A phenylalanine sits on an acidic loop of the tRNA adenosine deaminase-associated protein from Actinomycetes, offering an oily ring amid charged neighbors. This protein was the target for a 69-residue helical minibinder, whose starting design gathered side chains around that ring and laid its fourth helix across the adjoining surface.

Target sequence: MTPPPDDGSTLRQSFAVRVSRLEDRWHCELLAADADDELPALERALGEPGSAGWPGPFVVVVDSRLYFVVLRHGPGGMVRALISDATFQEWVLAAEVVERYGIAVETGTTVDDAFDEDGQGWPGGDLEVFADAGMPAEELARLLDSDELWADEMVLRIAERLGFADELRAVAAP

Starting binder: SPLSNEEVIDIAREYIENGTKGKEEQEEKMELMSDKQFDLLLEVLEEEGTPKQYRQISRVLFKRGKERQ

Structure prediction before any mutation:
Amino acid sequence: MTPPPDDGSTLRQSFAVRVSRLEDRWHCELLAADADDELPALERALGEPGSAGWPGPFVVVVDSRLYFVVLRHGPGGMVRALISDATFQEWVLAAEVVERYGIAVETGTTVDDAFDEDGQGWPGGDLEVFADAGMPAEELARLLDSDELWADEMVLRIAERLGFADELRAVAAP
Amino acid sequence: SPLSNEEVIDIAREYIENGTKGKEEQEEKMELMSDKQFDLLLEVLEEEGTPKQYRQISRVLFKRGKERQ
């Protein structure tokens, strides 16, 4: 028997975490594996707006290293959603997110269009999702446009930027 | 299939080397691939290419599936 493939990743290829900051400390809680592909379960895991510190918890879901989703509370009880690459909208979770949050997705209709600039991936939803926490939309957009990062690596970079990378590694390691 | 597996691997490596350059030729060759050959293409991209290249070709496979329906 050969050993399992070594993909070199620091984190699992798929995972869902709830991130919070309570009493000036970051916390990461790994969500059940089955919940990471069901949007209603993720919205329940987001829970009610927090009472302290940074503006409430958020949920991060990585699907197969291809894309990630962030859910976070917003004004008036609304949920703010970001998808790192909306052109995955026909994957099960991504389709639910795009539909639920009204994320506009228009792609070409032919194989030729997939290779041009219209066939490139692009983020969807709320690029301002972390702006008040110190990661402006422009900085996030540059990260999401990276040639070199898988979705789990992008999430780790966000965690490093915001300050919860150690907590994330502790719960989402392979 | 009109393509051999070696030709599929060569197509993958040309795409990795050139990025979007020459995309019309590669697009035409990809239309000749079977589903198994597309899986092989993605395996080479996962091993030797970049995550962006993998994502881009994943979308080509998906769009091809829709057009054949």

Nothing was tested at the bench, so all structures and outcomes here are predictions. Each mutant was built on and compared with the template, meaning the best design so far.

The first mutant, P51V, replaced a helix 4 proline that rested against the target's E148, L149 and W150. The template was predicted to remain the better binder. Valine kept those neighbors and added a backbone hydrogen bond to target D147, so the contacts alone don't explain the loss.

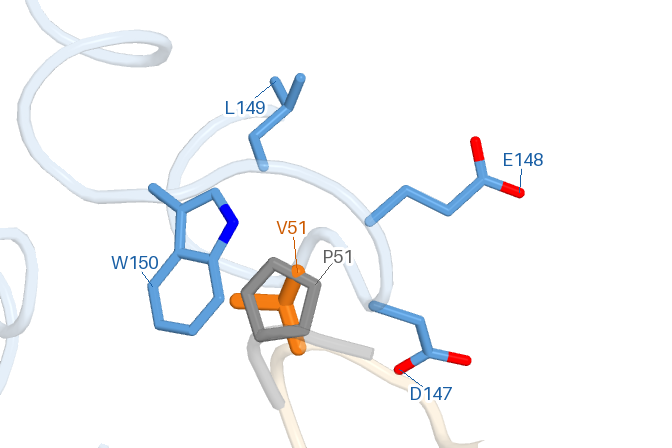
P51V beside target D147, E148, L149 and W150, with the old side chain gray, the new one orange and the target's residues blue. Dashes in these pictures mark polar contacts in a single prediction; the text follows the consensus of the predictions, so the two can differ.

P51D put an acid in place of the same proline. Judged against the template, it gave greatly diminished predicted binding. No reliable bound arrangement emerged, plausibly because the target's D147 and E148 repelled the new charge.

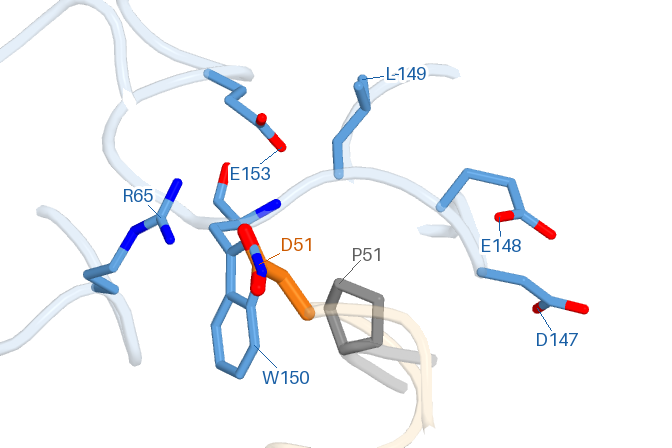
P51D laid onto the template's pose, near target D147, E148, L149 and W150.

F62Y added a hydroxyl to a helix 4 ring lying against target E90 and W91. The computed verdict was little change. Tyrosine kept both contacts and hydrogen-bonded to the E90 backbone, which may only have repaid the cost of shedding water.

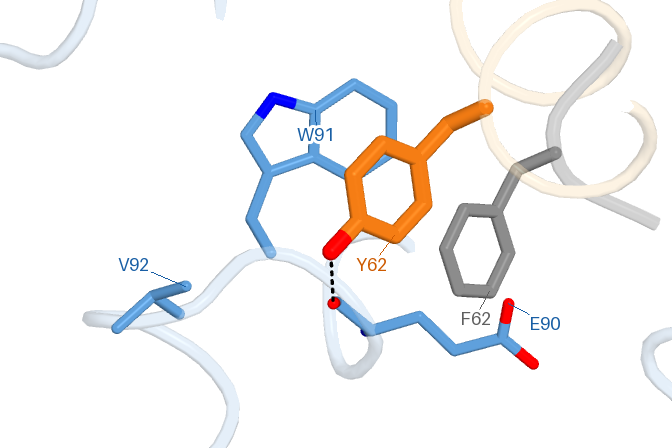
F62Y with target E90, W91 and V92.

E27Q/Q56E/R59N altered E27, on helix 2 against target F115; Q56, which grazed target A114; and R59, which formed a salt bridge with target D85 and hydrogen bonds with T87 and G119. Predicted affinity stayed about where it was. N59 hydrogen-bonded to target T87 and W91 and touched F88, perhaps making up for the arginine.

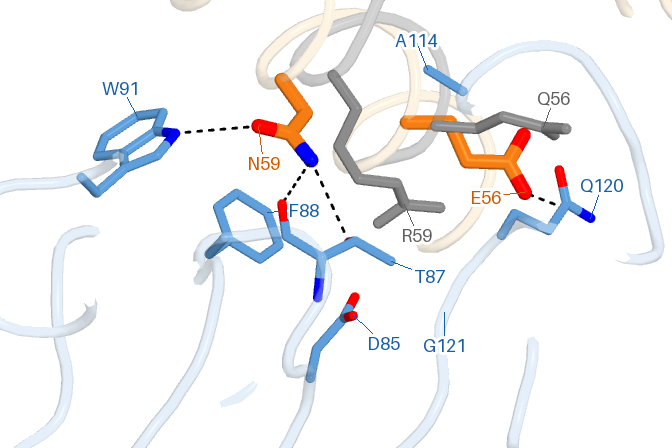
R59N and Q56E among target D85, T87, F88, W91 and A114.

K52R/R59A/F62Y combined the tyrosine with a trimmed R59 and a replacement for K52, the salt-bridge partner of target D147. Swapping these in left an about equally good binder in the model. R52 reached target D145 as well, A59 touched target F88, and the pose shifted, so gains and losses may have cancelled.

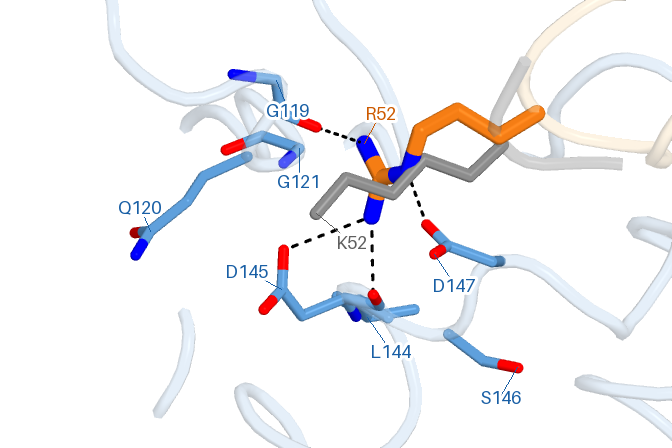
K52R near target D145, S146 and D147.

E27L/I57N/K63Y changed E27 and I57, both against target F115, and K63, which had no steady partner. Relative to the template, the set lowered predicted affinity. L27 met target V111, D112 and F115, and Y63 met E90 and V111, but N57 lost contact and R59 lost its bridge to target D85. Removing a greasy neighbor of F115 is a plausible cause, though it was not isolated.

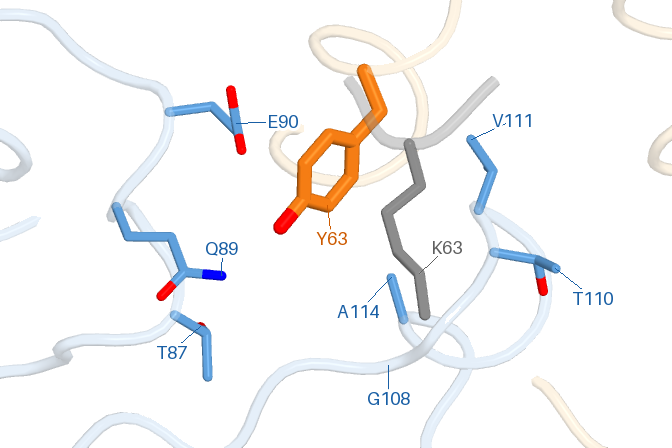
K63Y near target E90, T110 and V111.

Y54M removed a helix 4 ring that leaned on target L66 and W150. The template was expected to be the far better binder. The mutant had no convincing docked position, suggesting that flexible methionine could not stand in for a flat aromatic face.

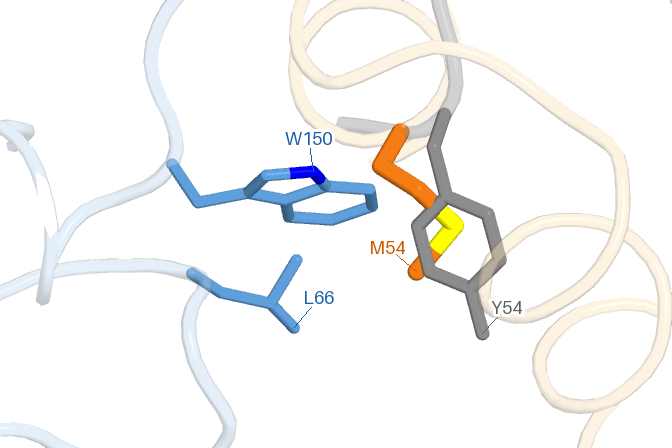
Y54M with target L66 and W150.

E27D/R55N/E67P shortened the acid beside target F115, replaced the unengaged E67, and changed R55, which touched target L66 and F88 and hydrogen-bonded to the S146 and L149 backbones. Against the template, modelled binding was essentially unchanged. N55 kept the F88 contact and bonded to the L66 backbone, possibly a fair trade.

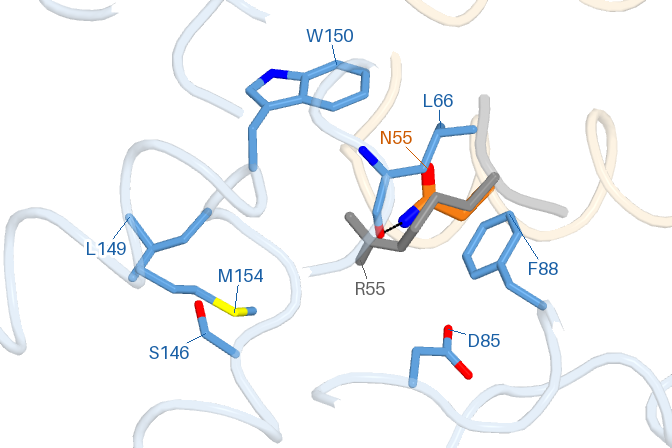
R55N among target L66, F88, S146 and L149.

R55V exchanged that same arginine for a short, branched hydrophobe. The computed verdict was detrimental. Valine still touched target L66 and F88 but lost the hydrogen bonds. It may have offered neither a polar group nor enough reach to compensate.

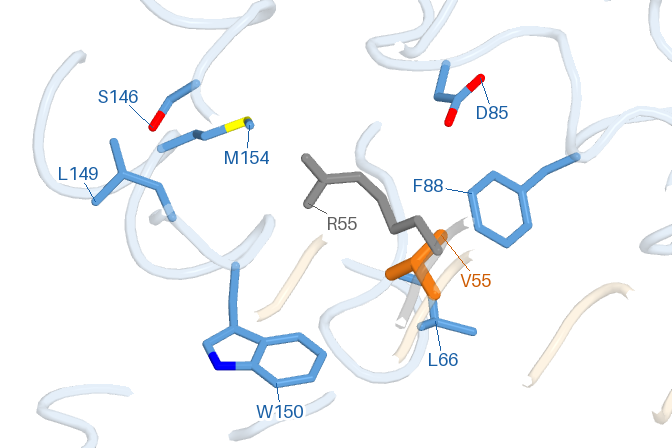
R55V among target L66, F88, S146 and L149.

P51S returned to the proline beside target E148, L149 and W150. It left predicted affinity much as it was. Serine kept W150 and hydrogen-bonded to the target backbone at D147 and L149, suggesting that a compact, uncharged residue fits here.

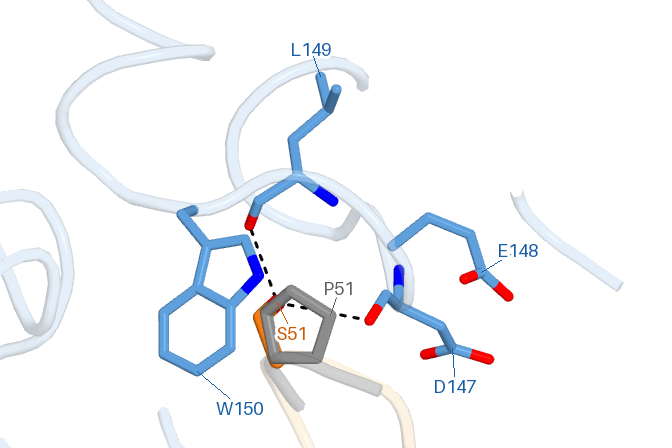
P51S beside target D147, E148, L149 and W150.

K63L replaced the helix 4 lysine that had no lasting target contact. Swapping it in made a stronger predicted binder, which became the template. Leucine settled against target E90, T109, T110 and V111, probably burying surface that lysine had left open. Meanwhile, the binder's R59 gave up target D85 and G119 and bonded to the T87 and G108 backbones.

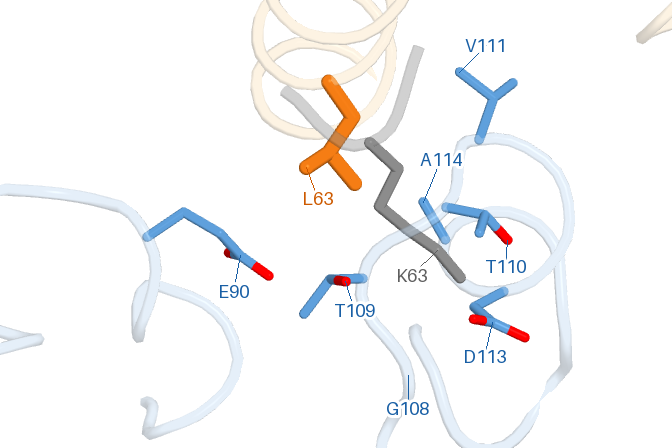
K63L with target E90, T109, T110 and V111.

R59M removed that arginine, which now also formed a salt bridge with target E90. With the new template as baseline, computed affinity fell. Methionine lay against target T87, F88 and W91 without the polar bonds. Their loss may have mattered in this setting, although asparagine and alanine had been tolerated in earlier combinations.

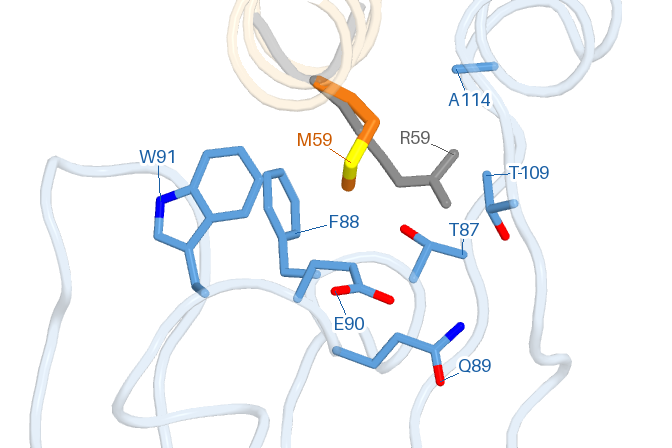
R59M among target T87, F88, E90 and W91.

E27L, this time alone, replaced a glutamate that touched target F115 but sat close to the negative D112. The mutant was predicted to outperform the template and took its place. Leucine kept the F115 contact, while the binder's Y15 and K23 engaged that residue too and T20 met target D116. Relief of charge repulsion and a greasier neighbor for the ring are likely reasons. The earlier combination containing E27L may have masked this benefit.

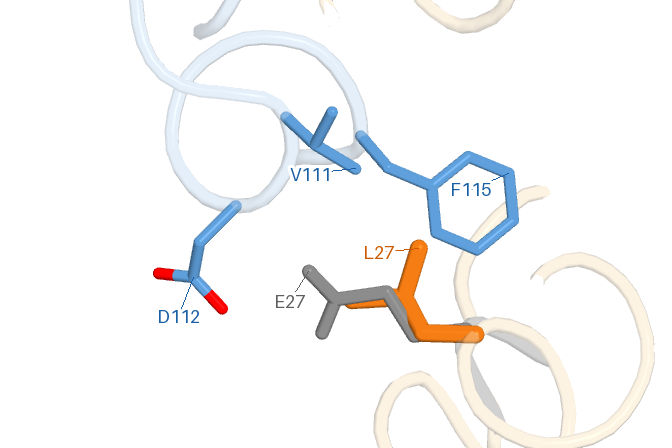
E27L beside target V111, D112 and F115.

E43D shortened a helix 3 acid with no regular target partner. Compared with the template, it brought no real change in predicted binding. Aspartate likewise stayed out of the interface.

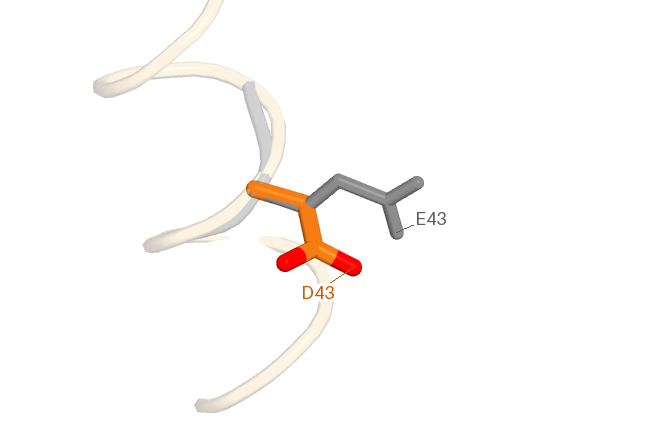
E43D, with no target residue close enough to draw.

R59L/L63H/E67V changed R59, then hydrogen-bonded to the target's T87 and G119 backbones; L63, against target T109, T110 and V111; and E67, bonded to the V111 backbone. The modelled verdict was severely detrimental. L59 touched target T87 and F88, H63 bonded to target E90 but left the threonines, and V67 made no steady contact. Losing polar anchors and hydrophobic cover together probably hurt, but no single substitution can be blamed.

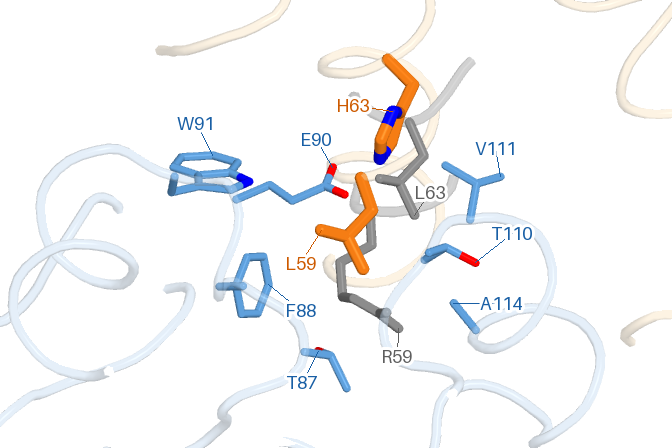
R59L and L63H among target T87, F88, E90, T110 and V111.

E46D/R55M/F62V altered E46, which brushed target W150 from helix 3; R55, still against target L66 and F88 and bonded to S146 and L149; and F62, against target E90 and W91. Predicted affinity improved, and all three substitutions were kept. D46 met target P5, M55 spanned target L66, F88 and W150, and V62 retained the old ring's partners. A long, flexible hydrophobe may suit position 55 better than valine did, though the credit belongs to the set.

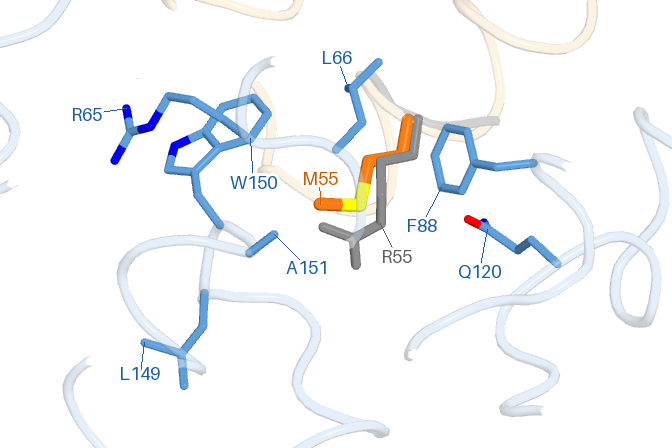
R55M among target L66, F88 and W150.

That mutant was the best design overall. It carried E27L/E46D/R55M/F62V/K63L and was predicted to bind far better than the start, with a confidently modelled interface.

Final binder: SPLSNEEVIDIAREYIENGTKGKEEQLEKMELMSDKQFDLLLEVLDEEGTPKQYMQISRVLVLRGKERQ

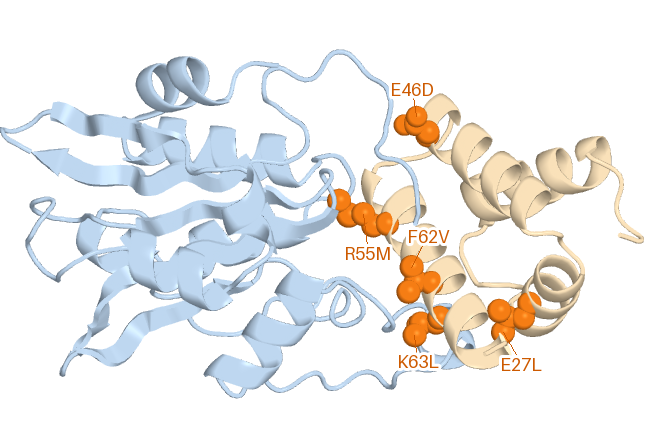
The final complex, with the target pale blue, the binder pale orange and side chains that differ from the start as orange spheres.

The predictions favor a binder that surrounds the target's F115 with nonpolar surface, here from Y15, L27, M30, I57 and V60. Along helix 4, they favor an aromatic ring at 54 against target L66 and W150, and leucine at 63 against target T109 to V111. Methionine at 55 and valine at 62 did well together with aspartate at 46. Position 51 suits proline or serine, and once L63 is present, arginine is the best supported choice at 59, where it can bond to the target around T87.

The predictions disfavor an acid at binder position 51, near target D147 and E148, and prefer leucine to glutamate at 27, near target D112. They also argue against valine at 51 or 55, methionine in place of the ring at 54 and, more tentatively, a polar residue at 57.